Biochemist: A phenylalanine on the target sits against both helices of this 65-residue minibinder. The target is tRNA (guanine-N(7)-)-methyltransferase from Myxococcus xanthus.

Target sequence: MSRPRLLPEPVGLKFVTQETPPDWDAEFGFSGPLELEIGSGAGGHALEYCRRHPEVRFVAFEWRKKYARDTQDRADKAGLRNLRVIESDARFIVPRIFAPDSLAAIHLQFPDPWWKRSHAKRAVIQPAFAELLYGKLAPGGLFDMRTDVQDRGVTMLAILESVGFKNPLGSGVFHPYDPEEVPSTRERRYLASGEPVYRARLLKPA

Starting binder: SIPREIAEILVPLSEIFIDMMNIVEDAKDDSDDNKKLMEMLYDIHEGIYELLFEALKIEKRIEEQ

Co-folded model of the target and the binder:
Amino acid sequence: MSRPRLLPEPVGLKFVTQETPPDWDAEFGFSGPLELEIGSGAGGHALEYCRRHPEVRFVAFEWRKKYARDTQDRADKAGLRNLRVIESDARFIVPRIFAPDSLAAIHLQFPDPWWKRSHAKRAVIQPAFAELLYGKLAPGGLFDMRTDVQDRGVTMLAILESVGFKNPLGSGVFHPYDPEEVPSTRERRYLASGEPVYRARLLKPA
Amino acid sequence: SIPREIAEILVPLSEIFIDMMNIVEDAKDDSDDNKKLMEMLYDIHEGIYELLFEALKIEKRIEEQ
């Protein structure tokens, strides 16, 4: 099975000239729920999530190419066939590669790298991108977010709810730690140190 | 449409900036010059995204007419 990032040209450039999403059944070699992660980082969440959920077809984005390549290599060495890591900015690629109502879940974990902290008003979740993600998510689909920055979490919840996502715990409410969740590498560190993590699981209505 | 044609160019343009940001990121150099270079690259890349965002808004309005 070929990896998306091993194409003869950058994956983003290829998808710019194609007006339809890739055939994900052919890409993965099986069918199942399609899920998206924006910012896979060191890959801790993506790798463990794919291990626990072999039926899920998991597409992750990480613009730092060394991290993206390392995560994919580790998945390959572990025999995971359900993970694809695209080394690009999701905001430019996601619009073209997913059909409406096609994602079972979207995962957004700790989206604020050091340089974004100095530019807080440029958070990855803005109204237009939130609306686009809402459209890509299937009815009943899950948007799972985590951040270590409270003000960013508050803003993200407000934007996501404004485009139609529903919070089962109530508008603007973060959910408590759930030990059944797959932690990211960063989240494991925060759990060990006791630093706060702001979590939400939002739903696209059925 | 004009917004669609612009958007098709902005995606490969963003990849060029991602390549440059990776050069700075991979250097693992915390010097003030490299921090400034990364901040400048990031700001331009965010501008590219803002233009894509506007193009998508305009295209959506065209489709709704």

Structural biologist: Every structure and binding change here is computed from modelled interfaces, not measured.

Biochemist: Is F53M better than the start, worse, or tied?

Structural biologist: Predicted better, so it carries forward. On the binder's second helix, methionine rests on target Ala128 just as phenylalanine does. Its flexibility may ease the fit, though the contacts don't settle why.

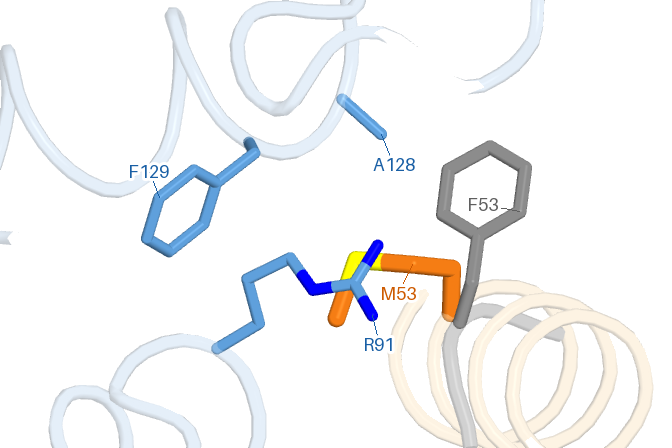
F53M beside target Arg91, Ala128 and Phe129, with the old side chain gray, the new one orange and target residues blue. Here and below, any dashes link polar atoms that lie close in one sampled model; the description keeps to bonds found in a majority of the models.

Biochemist: Does V11W/N22D outperform the best design so far?

Structural biologist: No, it is predicted to be far worse. On the first helix, Trp11 leaves target Arg96 for a patch including Val16 and Phe92, and the binder shifts. Asp22 trades asparagine's hydrogen bonds to the target backbone at Trp63 and Lys65 for a salt bridge to Arg64. Either mutation could be responsible.

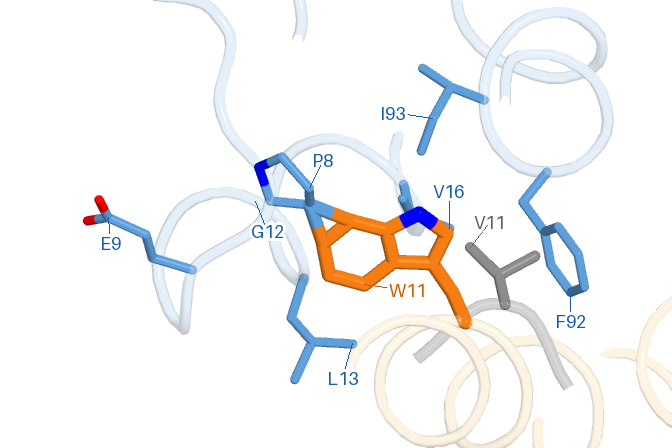
V11W beside target Pro8, Leu13, Val16, Phe92 and Ile93.

Biochemist: Does E25W enhance binding?

Structural biologist: No, predicted binding is essentially unaltered. Both side chains lie against target Trp63 and Arg64, so the large ring seems to add little.

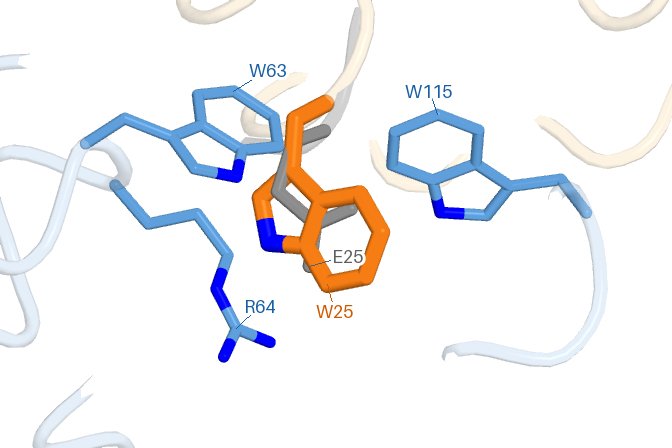
E25W beside target Trp63, Arg64 and Trp115.

Biochemist: How would you rate D43E/E46Q?

Structural biologist: A computed tie. Glu43 keeps the salt bridge to target Arg122, while Gln46 replaces one to target Arg91 with a hydrogen bond, suggesting a neutral partner can serve there.

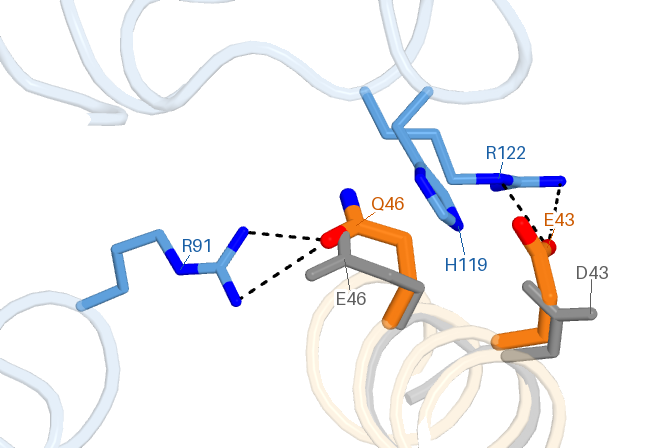
D43E/E46Q beside target Arg91, His119 and Arg122.

Biochemist: Does E8K/I18L beat the best design so far?

Structural biologist: Slightly, in the prediction, and both mutations stay. Glu8 has no steady partner, whereas Lys8 pairs with the oppositely charged target Glu19. Leu18 keeps isoleucine's contact with target Trp63 and also reaches Ser88 and Asp89. Their contributions can't be separated.

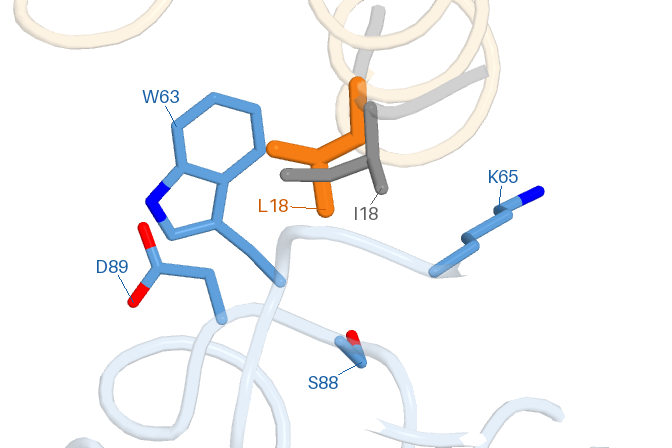
I18L beside target Trp63, Lys65, Ser88 and Asp89.

Biochemist: Is binding enhanced by N22G?

Structural biologist: No, predicted binding falls sharply. Glycine only grazes target Trp63 and Arg64, losing the hydrogen bonds to the target backbone, and the salt bridges from binder Lys8 and Asp19 go too. This lone mutation suggests that Asn22 anchors the first helix.

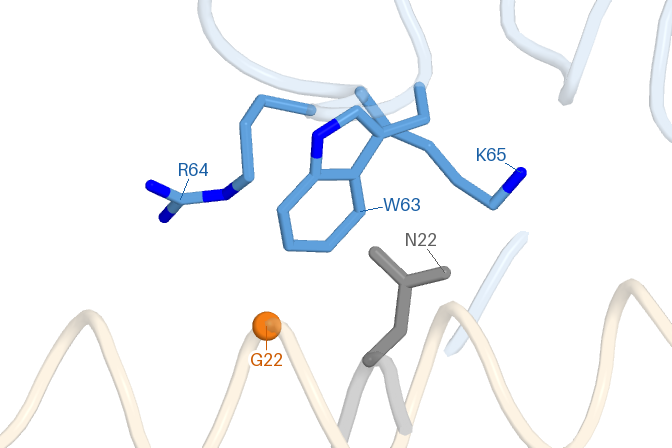
N22G beside target Trp63, Arg64 and Lys65.

Biochemist: And D43E/Y49F: better, worse or tied?

Structural biologist: Predicted slightly better, and both are kept. Glu43 still pairs with target Arg122. Phe49 retains tyrosine's contacts with target Arg91 and Phe92 and adds Phe129. Dropping the hydroxyl may suit those aromatic neighbours, but that change isn't isolated.

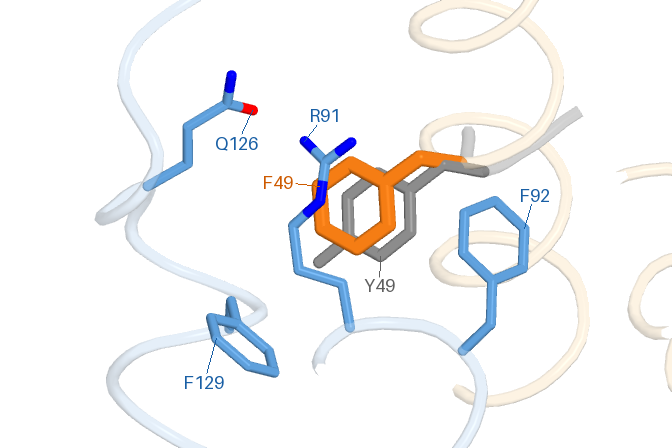
Y49F beside target Arg91, Phe92, Gln126 and Phe129.

Biochemist: Does S14A outperform that design?

Structural biologist: No, they perform alike in the model, so Ser14 stays. Both small residues touch target Phe92, and the hydroxyl appears dispensable.

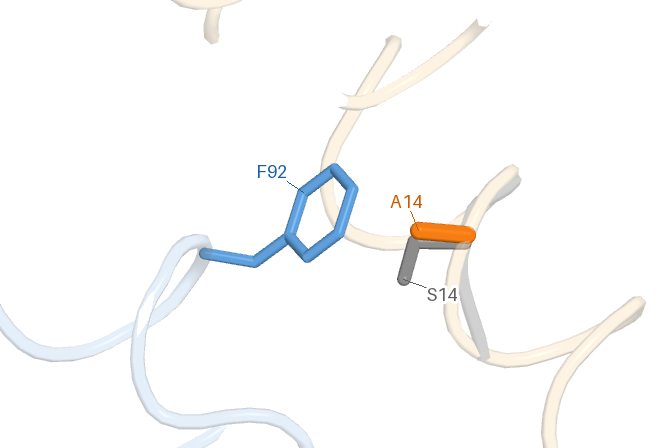
S14A beside target Phe92.

Biochemist: Does Y42Q/F49Y strengthen binding?

Structural biologist: No, binding is predicted to weaken. Tyr42 lies against target Trp115 and hydrogen-bonds to Lys116 and the Arg122 backbone; glutamine engages target Trp114 instead. Tyr49 also loses target Phe129, so the cost could come from either position.

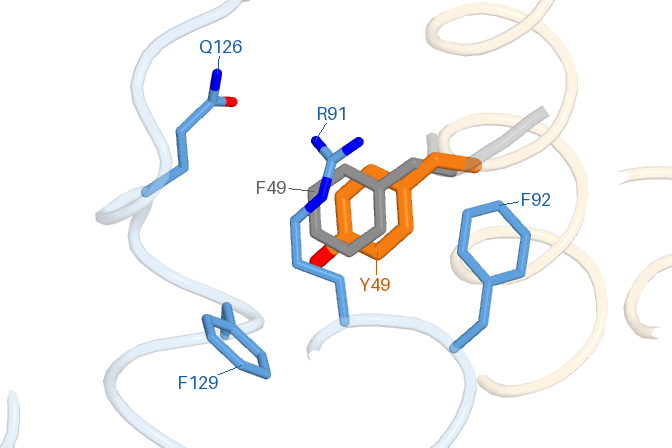
F49Y beside target Arg91, Phe92, Gln126 and Phe129.

Biochemist: Where does D26Q/K35L rank?

Structural biologist: As a predicted tie, so neither is kept. Gln26 loosens aspartate's contact with target Lys66, while Leu35 finds target Trp115 where lysine has no steady partner. The effects may cancel, or both may be small.

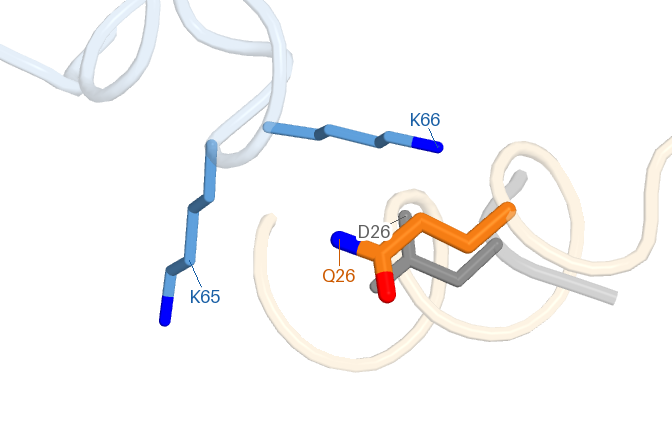
D26Q beside target Lys65 and Lys66.

Biochemist: Does E39A/L56E outperform the best design so far?

Structural biologist: No, the model says it probably underperforms. Position 39 only skims the target either way. Glu56 gives up leucine's contact with target Pro95 for a salt bridge to Arg96, which may not repay the lost nonpolar packing.

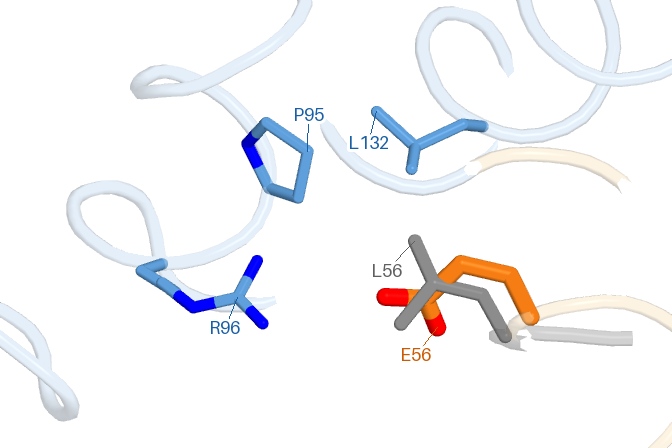
L56E beside target Pro95, Arg96 and Leu132.

Biochemist: Is binding enhanced by E43D/L52Y?

Structural biologist: Yes, a slight gain is predicted, and both carry forward. Asp43 keeps the bridge to target Arg122. Tyr52 touches target Phe92 as leucine does, but also hydrogen-bonds to its backbone and reaches Pro95. That makes tyrosine the likelier contributor, though only by inference.

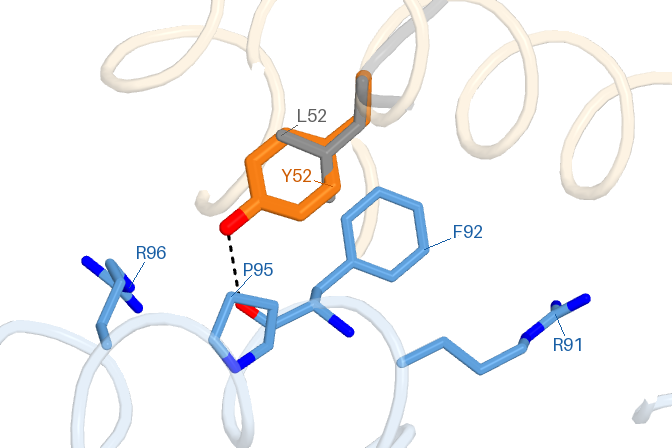
L52Y beside target Arg91, Phe92, Pro95 and Arg96.

Biochemist: Better, worse or tied for M21I/F49E?

Structural biologist: Tied, as modelled. Ile21 keeps methionine's contact with target Trp63. Glu49 loses target Phe129 but still lies along Arg91 and Phe92, and new salt bridges elsewhere may compensate.

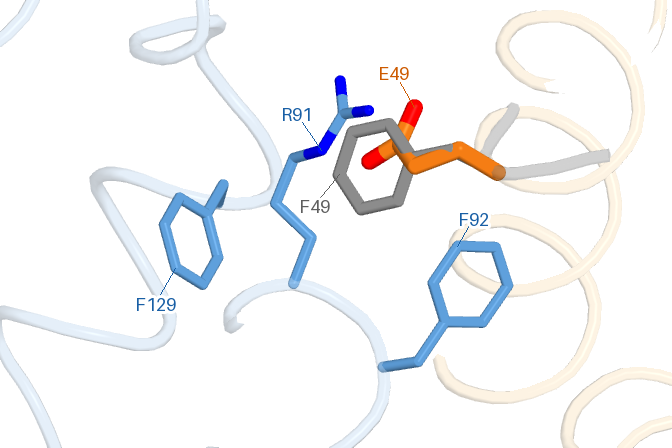
F49E beside target Arg91, Phe92 and Phe129.

Biochemist: Does F49H beat the best design so far?

Structural biologist: No, they are expected to bind alike. Histidine also loses target Phe129 while staying against Arg91 and Phe92, and it hydrogen-bonds to the Arg91 backbone. Reaching Phe129 therefore looks optional.

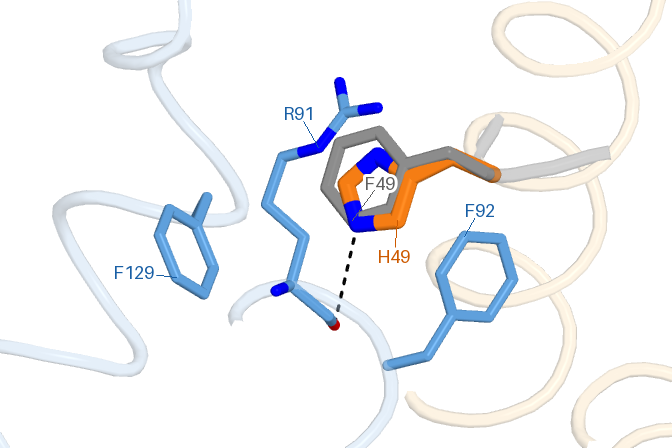
F49H beside target Arg91, Phe92 and Phe129.

Biochemist: Does V11W/Y42Q enhance binding?

Structural biologist: No, computed binding hardly changes. Trp11 keeps valine's contact with target Arg96 and adds Thr17 and Phe92. Gln42 still touches target Trp115 but loses tyrosine's hydrogen bonds, so a gain may offset a loss. Tryptophan's acceptability here also points toward Asp22 as the trouble in V11W/N22D.

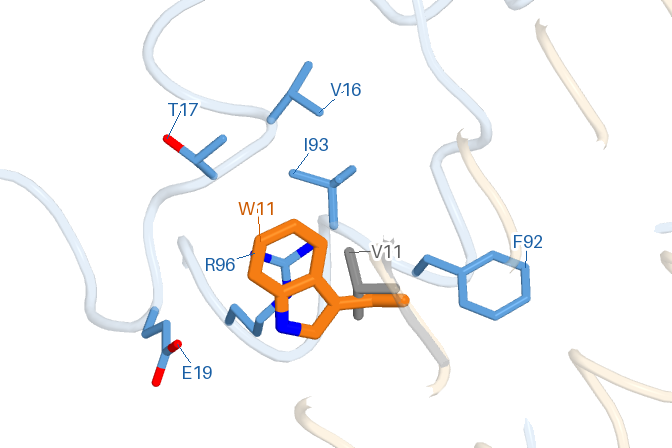
V11W beside target Val16, Thr17, Phe92 and Arg96.

Biochemist: How would you rate N22Q/E39Y?

Structural biologist: Predicted worse. Gln22 keeps the hydrogen bond to the target backbone at Lys65 but loses the one at Trp63. Tyr39 settles against target Lys116 and His119, where glutamate only brushes Arg122. Given the other results at position 22, I suspect the longer amide fits poorly, though Tyr39 could contribute.

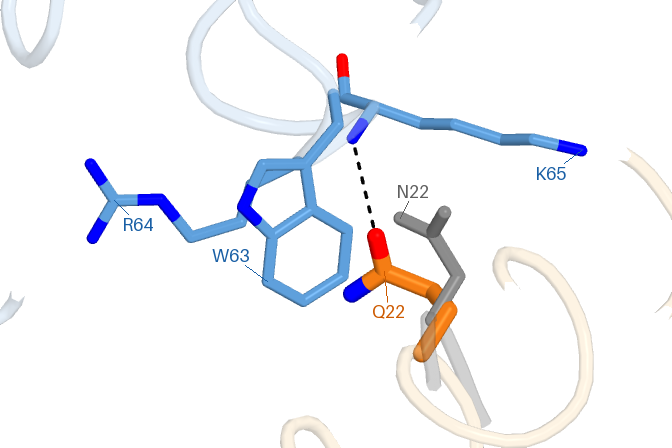
N22Q beside target Trp63, Arg64 and Lys65.

Biochemist: Does S14I/D26A outperform the best design so far?

Structural biologist: No, it is predicted to underperform. Ile14 still meets target Phe92, Ala26 nearly loses target Lys66, and binder Tyr42 slips off target Trp115. A branched side chain at 14 may crowd the interface, but neither mutation appears alone.

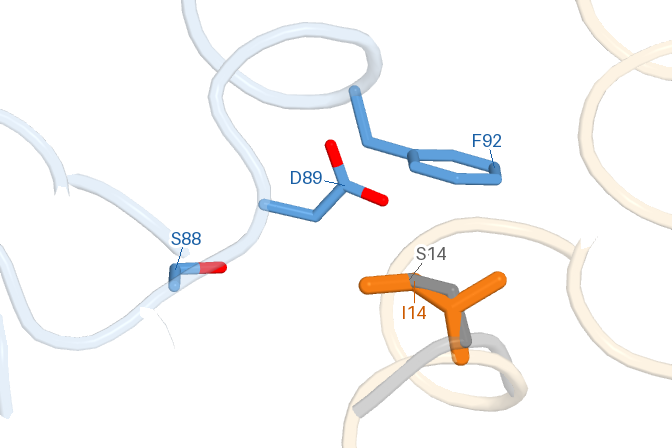
S14I beside target Ser88, Asp89 and Phe92.

Biochemist: Which design is best overall?

Structural biologist: The one carrying E8K/I18L/Y49F/L52Y/F53M, with position 43 back at aspartate. It is predicted to bind far better than the start, with a confidently modelled interface.

Its sequence: SIPREIAKILVPLSEIFLDMMNIVEDAKDDSDDNKKLMEMLYDIHEGIFELYMEALKIEKRIEEQ

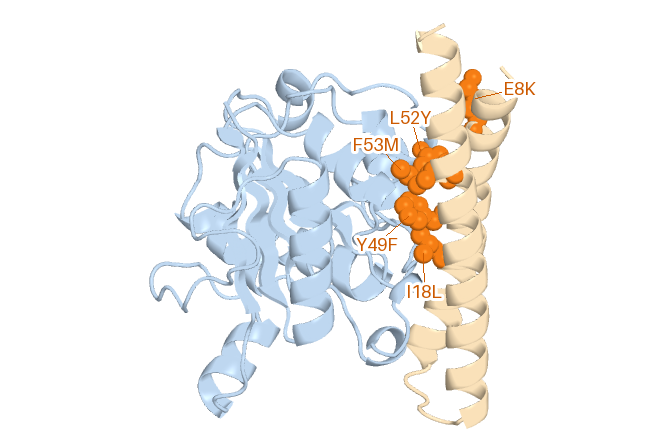
The whole final complex, with the target pale blue, the binder pale orange and side chains that differ from the start as orange spheres.

Biochemist: So what does this target want from a binder?

Structural biologist: The predictions most clearly favor Asn22, whose short amide bonds to the target backbone at Trp63 and Lys65. Nearby, binder Leu18, Met21 and Glu25 cover that tryptophan. Around target Phe92, they favor serine or alanine at binder position 14, alongside His45, Ile48, Phe49 and Tyr52, although 49 also accepts histidine or glutamate. Met53 and Leu56 extend the nonpolar contact to target Ala128, Leu132 and Pro95, while Tyr42 offers packing and hydrogen bonds around target Trp115 and Lys116.

The favored design also matches charges: Lys8 faces target Glu19, Asp19 faces target Lys65, and either acid at 43 faces target Arg122. Glutamate or glutamine at 46 serves target Arg91.

Above all, the predictions argue against replacing Asn22. With less certainty, because these mutations come in pairs, they disfavor bulk at 14, an acid at 56, and losing Tyr42 without compensating contacts.